The target is a DUF2344 domain-containing protein from unclassified Candidatus Omnitrophota.

Target sequence: MNDIKFPLKVRFYKGNDMRYFSALDLVRVFERALRRTSLPLYFTKGFSPRVKMSFSRALKLGVEGEIEVTFYFTREISADELKGKLSSQLPDGLIMAD

Starting nanobody, numbered sequentially rather than by an antibody scheme: QVKLEESGGGLVQAGGSLRLSCAASERIDDDDAVAWFRQAPGAEREFVAVIRWSDGSTYYADSVKGRFTISRDNAKVTVYLQMNNLKREDTAVYFCAVGEINIHTGIAELYDYWGQGTQVTVSS

Here is the predicted structure of the unmutated complex.
């Protein structure tokens, strides 16, 4: 039950000042934004649980471009629902594609 | 909770080879990654290599690329690090770790499950 996770793969454009964020900084940005949505997030099981996410490719510092990330939820979430709730929580320079 | 046990460390001459093993106590989730890190005395823990469990894709630190190979055996739930052409600089305790946030490289903060480590010592 709490180990069931529903993946949702999403693309973002990373530009402006966001291209200078480290991979860990970007993970933290997504974590904070997702926590503000009240969506039913899936968390990792370690000692310090984090919002689970998986990137399709290595993130490159200083490079503008598309990134693809999978977020995980405890129920199925549509791309439209995610976009509606997450877009306003993201900083300038990180824009959901679609 | 997965528990990890490293083995295969030891003393080896420069230019030699070792194979490290990391046995997991339970199945690794397809969404997870398994990595090797190392730490020399007085130094910070350093990323070595990572394998994504789902498709076996790998990524290596520049310092070991071409000399080390990470691999897995799904049936034994075991990850290996084949270390060839060892150098004095490779002397360290080697740790296996499982990460539930997959970024295709090793940032130790993102790894929640760690083994106890196995010592590798490369003599001149």
């Amino acid at each position: 039950m709490n180990d069931i996770k529903f993946p949702l793969k999403v693309r973002f454009y990373k530009g402006n000042d966001m291209r200078y964020f480290s991979a860990l900084d970007l993970v933290r940005v997504f974590e904070r934004a997702l926590r503000r949505t009240s969506l039913p997030l899936y968390f990792t099981k370690g000692f310090s649980p984090r919002v689970k996410m998986s990137f399709s490719r290595a993130l490159k510092l200083g490079v503008e471009g598309e990134i693809e990330v999978t977020f995980y939820f405890t129920r199925e979430i549509s791309a439209d629902e995610l976009k509606g709730k997450l877009s306003s929580q993201l900083p300038d320079g990180l824009i959901m594609a679609d | 909770q997965v528990k990890l046990e490293e083995s295969g460390g030891g003393l080896v001459q420069a230019g030699g080879s070792l194979r490290l093993s990391c046995a997991a106590s339970e199945r690794i989730d397809d969404d997870d990654a398994v990595a090797w890190f190392r730490q020399a005395p007085g130094a910070e823990r350093e990323f070595v290599a990572v394998i994504r469990w789902s498709d076996g894709s790998t990524y290596y630190a520049d310092s070991v690329k071409g000399r080390f190979t990470i691999s897995r055996d799904n049936a034994k739930v075991t990850v290996y690090l084949q270390m060839n052409n060892l150098k004095r600089e490779d002397t360290a305790v080697y740790f296996c770790a499982v990460g539930e946030i997959n970024i295709h490289t090793g940032i130790a903060e993102l790894y929640d499950y760690w083994g106890q480590g196995t010592q590798v010592t490369v003599s001149s």

All structures and effects on binding described here are computed predictions, not measurements.

## Candidate 1

Q: What does D112T, in the binder's CDR3, do to the starting design?

A: It ranks better and becomes the working design. Asp112 rests against target Gly46, whereas threonine only grazes target Thr44, Lys45 and Gly46. Binder Glu100 also loses its hydrogen bond to the Gly46 backbone. These contacts do not explain the gain.

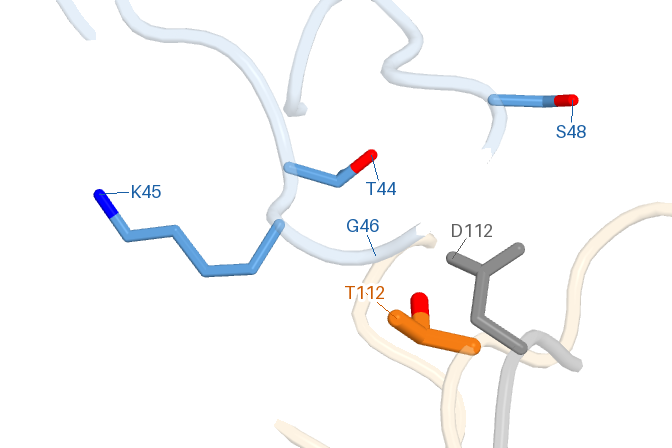
D112T beside target Thr44, Lys45, Gly46 and Ser48, with the old side chain gray, the new one orange and target residues blue. The close-ups each come from a single predicted structure, whose polar contacts are dashed; the discussion ignores those that don't recur across predictions.

## Candidate 2

Q: How do A33S in CDR1, S57R in CDR2 and I103V in CDR3 fare together?

A: The candidate ranks better, and all three substitutions are kept. Binder position 33 has no stable target contact before or after. The new arginine brushes target Ser56, and Val103 keeps isoleucine's contact with target Phe55 while adding target Ala23. No single substitution can take the credit.

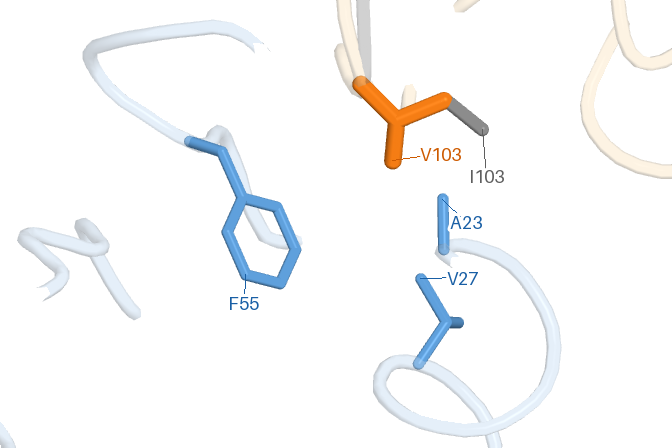
I103V with target Ala23, Val27 and Phe55.

## Candidate 3

Q: D32E lengthens an acidic CDR1 side chain by one carbon. What follows?

A: It ranks far worse than the working design. Asp32 forms a salt bridge with target Lys52, but glutamate finds no lasting partner. Binder Asp31 picks up Lys52, while Glu109 loses its bridges to target Arg28 and Arg50, and His104 its bond to the target Ser56 backbone. Length appears to matter here even when charge is preserved.

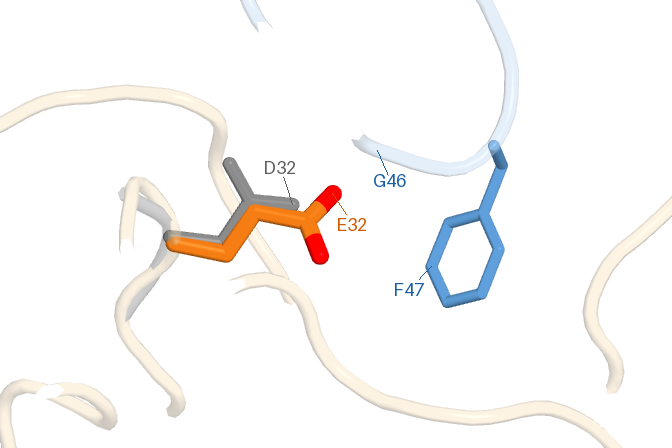
D32E near target Gly46 and Phe47, with the old binder laid onto the new pose.

## Candidate 4

Q: What is the effect of H104M in CDR3?

A: The design ranks worse. His104 hydrogen-bonds to the backbone of target Phe55 and Ser56 and lies along target Ser56, Arg57 and Ala58. Methionine keeps only the Ala58 contact. Its lack of histidine's polar ring nitrogens probably accounts for the drop.

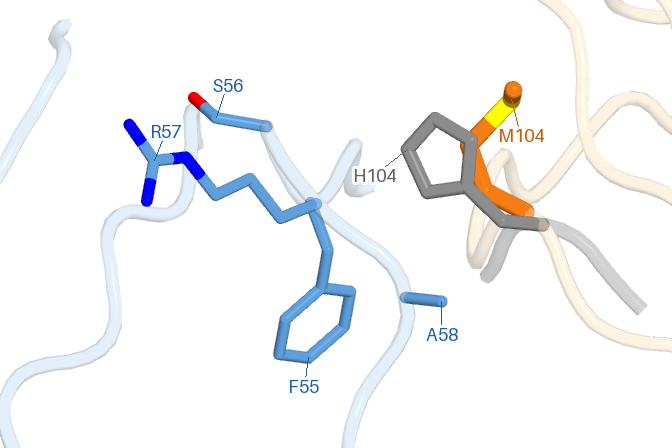
H104M beside target Phe55, Ser56, Arg57 and Ala58.

## Candidate 5

Q: Where does the CDR3 substitution L110G rank?

A: Far worse than the working design. Leu110 sits against target Leu24, Val27 and Arg50, and glycine holds none of these contacts. Removing the side chain likely uncovers a hydrophobic patch on the target helix and may also loosen the binder loop.

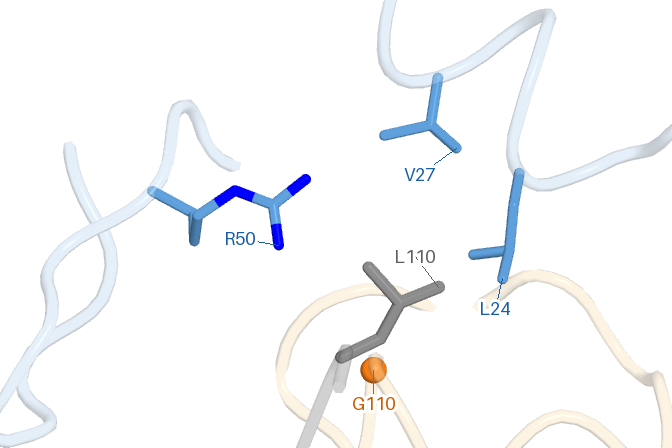
L110G with target Leu24, Val27 and Arg50.

## Candidate 6

Q: D29R reverses a charge in CDR1. How does it compare?

A: This candidate ranks far worse. Asp29 pairs with target Lys5. Arginine instead bridges to target Asp3, but brings a positive charge close to Lys5. Elsewhere, binder Asp31 gains a bridge to target Lys52, while Ile101 loses target Val27 and His104 its bond to the target Ser56 backbone. Repulsion and these losses plausibly outweigh the new pairings.

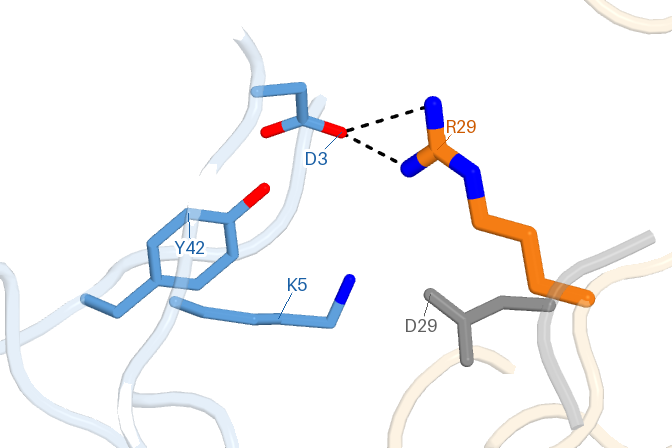
D29R near target Asp3, Lys5 and Tyr42.

## Candidate 7

Q: R52Q removes a charge from CDR2. How does it compare?

A: It ranks better and joins the working design. By now binder Arg52 only skims target Phe55, and glutamine makes no consistent contact. No new contact at this position explains the gain, though shedding a positive charge may suit a site rich in lysine and arginine.

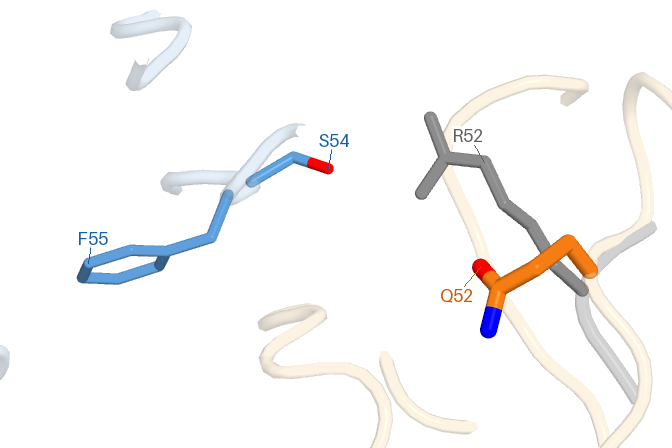
R52Q near target Ser54 and Phe55.

## Candidate 8

Q: What happens when H104L puts a branched hydrocarbon into CDR3?

A: The result ranks worse. Like methionine, leucine touches only target Ala58 and gives up the hydrogen bonds to the target Phe55 and Ser56 backbone. Other contacts shift both ways: for example, binder Asp31 gains a bridge to target Lys5 and Val103 leaves target Ala23. Both nonpolar replacements suggest that this stretch of backbone favors a polar partner.

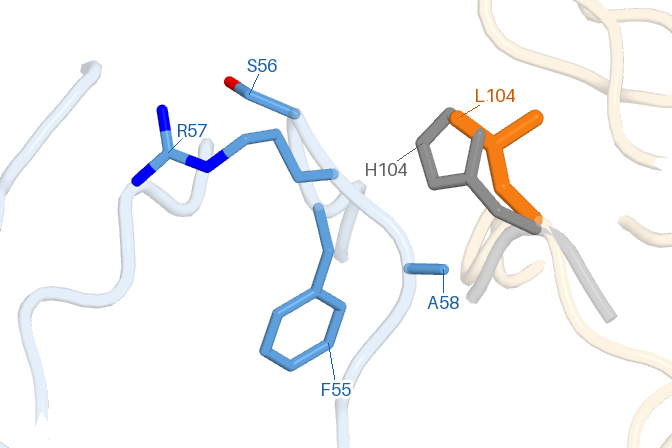
H104L beside target Phe55, Ser56, Arg57 and Ala58.

## Candidate 9

Q: How does the CDR3 combination of I107F, E109Y and Y113R perform?

A: It ranks far worse. Phe107 keeps target Leu24 and adds Ala23. Tyr109 hydrogen-bonds to target Arg50 but lacks glutamate's salt bridges to Arg28 and Arg50. Arg113 loses tyrosine's contact with target Lys45, and binder Leu110 and Thr112 come away from target Val27 and Lys45, respectively. The missing bridges are a plausible cause, but the three effects cannot be separated.

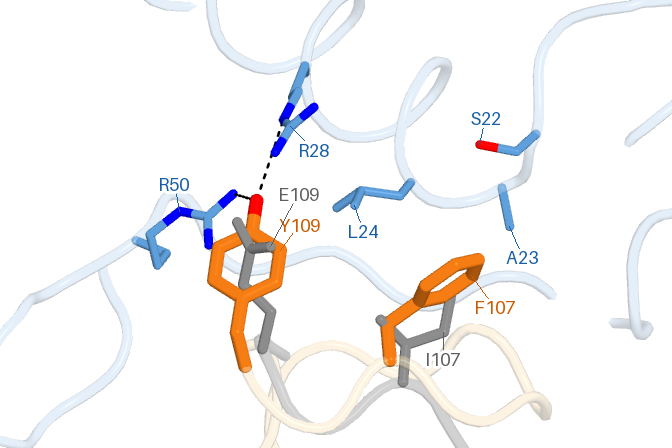
E109Y and I107F with target Ala23, Leu24, Arg28 and Arg50.

## Candidate 10

Q: I101A shortens a CDR3 side chain. What is the outcome?

A: The candidate ranks far worse. Ile101 nestles among target Val27, Thr44 and Arg50. With alanine, the binder cannot be placed reliably, so there are no new contacts to interpret. A lone methyl group presumably fills too little of this space.

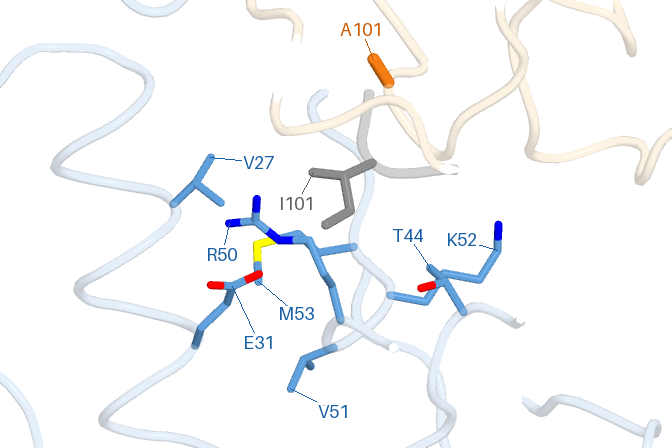
I101A with target residues including Val27, Thr44 and Arg50.

## Candidate 11

Q: How about I101Y, which enlarges the same side chain?

A: This also ranks far worse, and the prediction settles on no trustworthy arrangement. Tyrosine's rigid ring may be too bulky for the space that isoleucine occupies between target Val27, Thr44 and Arg50.

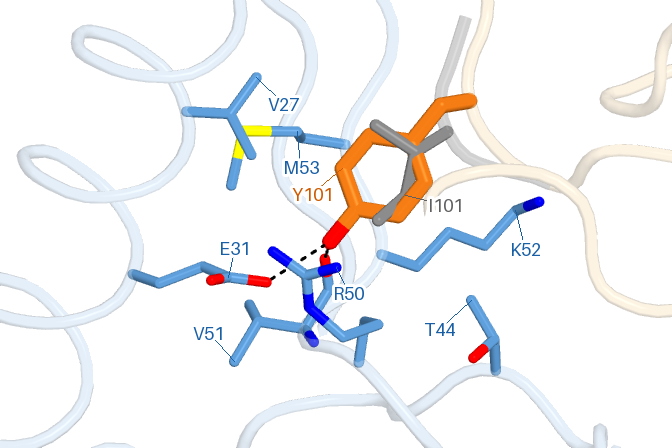
I101Y with target residues including Val27, Thr44 and Arg50.

## Candidate 12

Q: R57S restores the starting serine in CDR2. What does that do?

A: The ranking is about the same, and the working design keeps arginine. Binder Arg57 now hydrogen-bonds to the target Ser56 backbone, a bond serine does not make. Meanwhile, binder Asp31 gains a bridge to target Lys5 and Tyr113 loses target Lys45. The arginine's bond seems dispensable in this setting.

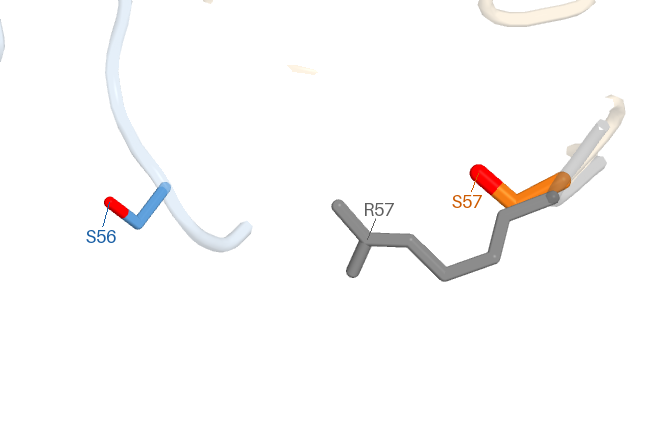
R57S beside target Ser56.

## Candidate 13

Q: What comes of combining D31I in CDR1 with L110I and Y113N in CDR3?

A: Together they rank far worse. In the working design, Asp31 bridges to target Lys52 and hydrogen-bonds to target Tyr72, Leu110 covers target Leu24 and Val27, and Tyr113 leans on target Lys45. The candidate has no dependable placement, so the drop cannot be traced to any one contact or substitution.

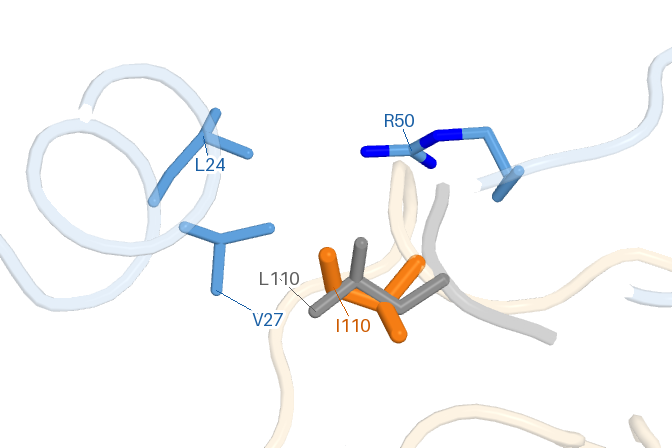
L110I with target Leu24, Val27 and Arg50.

## Candidate 14

Q: How does E100W in CDR3 change the ranking?

A: It ranks far worse. Glu100 lies against target Thr44, hydrogen-bonds to the target Lys45 backbone, and uses its own backbone to bond with target Lys52. Tryptophan leaves the binder's position uncertain. A large neutral ring is probably a poor match for these polar, positively charged surroundings.

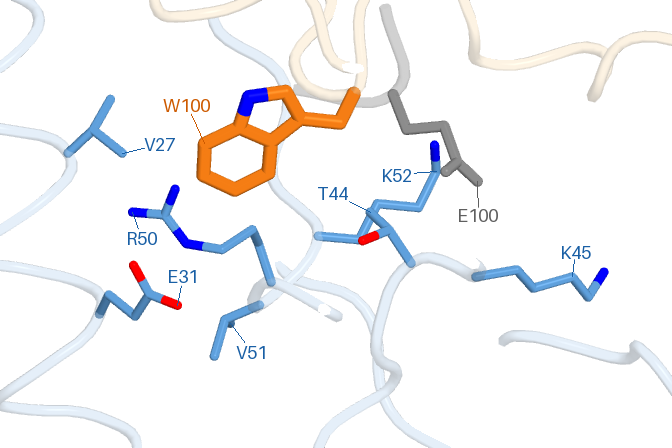
E100W with target residues including Thr44, Lys45 and Lys52.

## Candidate 15

Q: V103I restores the starting isoleucine in CDR3. Where does it land?

A: Roughly level with the working design, which retains valine. Both side chains contact target Ala23 and Phe55, so the extra carbon seems to matter little. Neither this reversal nor R57S undoes the gain of candidate 2. That leaves A33S or a combined effect as possible causes, but A33S is not tested alone.

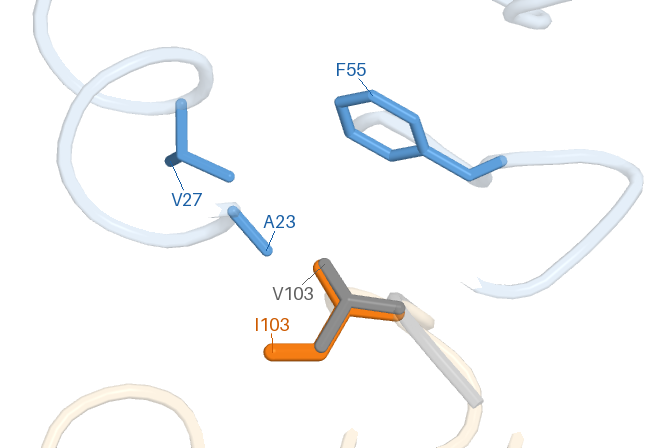
V103I with target Ala23, Val27 and Phe55.

## Candidate 16

Q: What does I101F, an aromatic ring without tyrosine's hydroxyl, do in CDR3?

A: The design ranks far worse. Phenylalanine keeps target Val27 and Arg50 and reaches target Val51 and Met53, but leaves Thr44. Binder Val103 loses target Ala23, while Asp31 gains a bridge to target Lys5. Taken with alanine and tyrosine, this suggests that isoleucine's size and shape matter more than reaching additional neighbors.

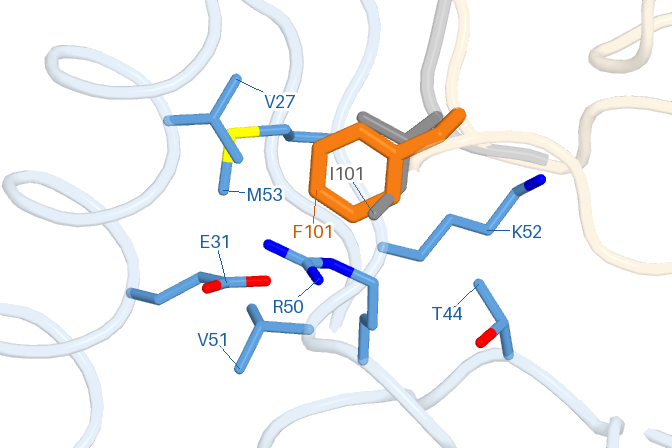
I101F with target residues including Val27, Thr44, Arg50, Val51 and Met53.

## Candidate 17

Q: How do D31F in CDR1 and N102L and I107L in CDR3 fare as a set?

A: They rank worse. Phe31 rests against target Lys5, Pro7 and Tyr72 and bonds to target Lys52 through its backbone, but lacks aspartate's salt bridge to Lys52 and hydrogen bond to Tyr72. Leu102 preserves asparagine's backbone pairing with target Met53 and Phe55, and Leu107 still meets target Leu24. Contacts change most at position 31, although its effect is not isolated.

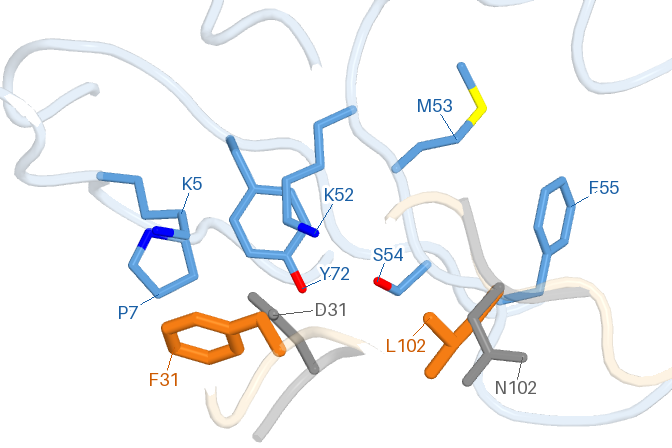
D31F and N102L with target residues including Lys5, Lys52, Met53, Phe55 and Tyr72.

## Candidate 18

Q: E109I swaps an acid for a hydrocarbon in CDR3. What results?

A: It ranks far worse. Glu109 touches target Leu24 and forms salt bridges with target Arg28 and Arg50. With isoleucine, no convincing complex emerges. The likely cause is the lost charge pairing, which would also fit the combination containing E109Y.

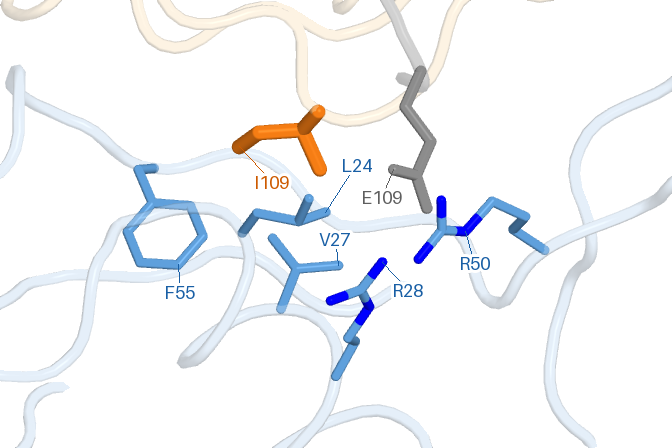
E109I laid onto the earlier design's pose, with target residues including Leu24, Arg28 and Arg50.

## What the predictions favor

The best design is candidate 7, which carries A33S, R52Q, S57R, I103V and D112T. It ranks far better than the start, and its predicted interface is moderately confident.

Final sequence: QVKLEESGGGLVQAGGSLRLSCAASERIDDDDSVAWFRQAPGAEREFVAVIQWSDGRTYYADSVKGRFTISRDNAKVTVYLQMNNLKREDTAVYFCAVGEINVHTGIAELYTYWGQGTQVTVSS

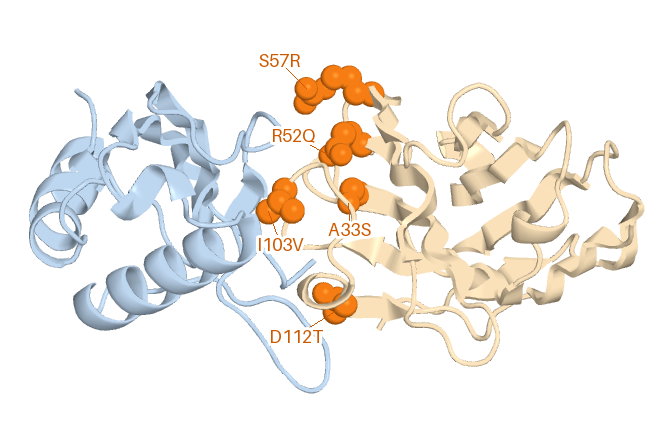
The whole final complex, with the target pale blue, the binder pale orange and side chains that differ from the start as orange spheres.

The predictions favor acidic binder residues facing the target's positive charges: Asp29 at Lys5, Asp31 and Asp32 at Lys52, and Glu109 at Arg28 and Arg50, with Glu100 beside the Thr44 and Lys45 loop.

CDR3 carries most of the modelled interface. It needs well-fitted aliphatic side chains at Ile101 and Leu110, which meet target Val27, while Leu110 and Ile107 cover target Leu24. Binder position 103 accepts valine or isoleucine. Position 102 pairs with the target strand through its backbone, and His104 supplies a polar ring for the backbone of target Phe55 and Ser56. At the binder's lightly engaged positions 52 and 112, neutral glutamine and threonine are preferred to the original charged residues.

The changes to avoid are a positive charge near target Lys5, a longer acid at binder position 32, tryptophan at 100, a tiny or aromatic residue at 101, a nonpolar one at 104, loss of the acid at 109, and glycine at 110.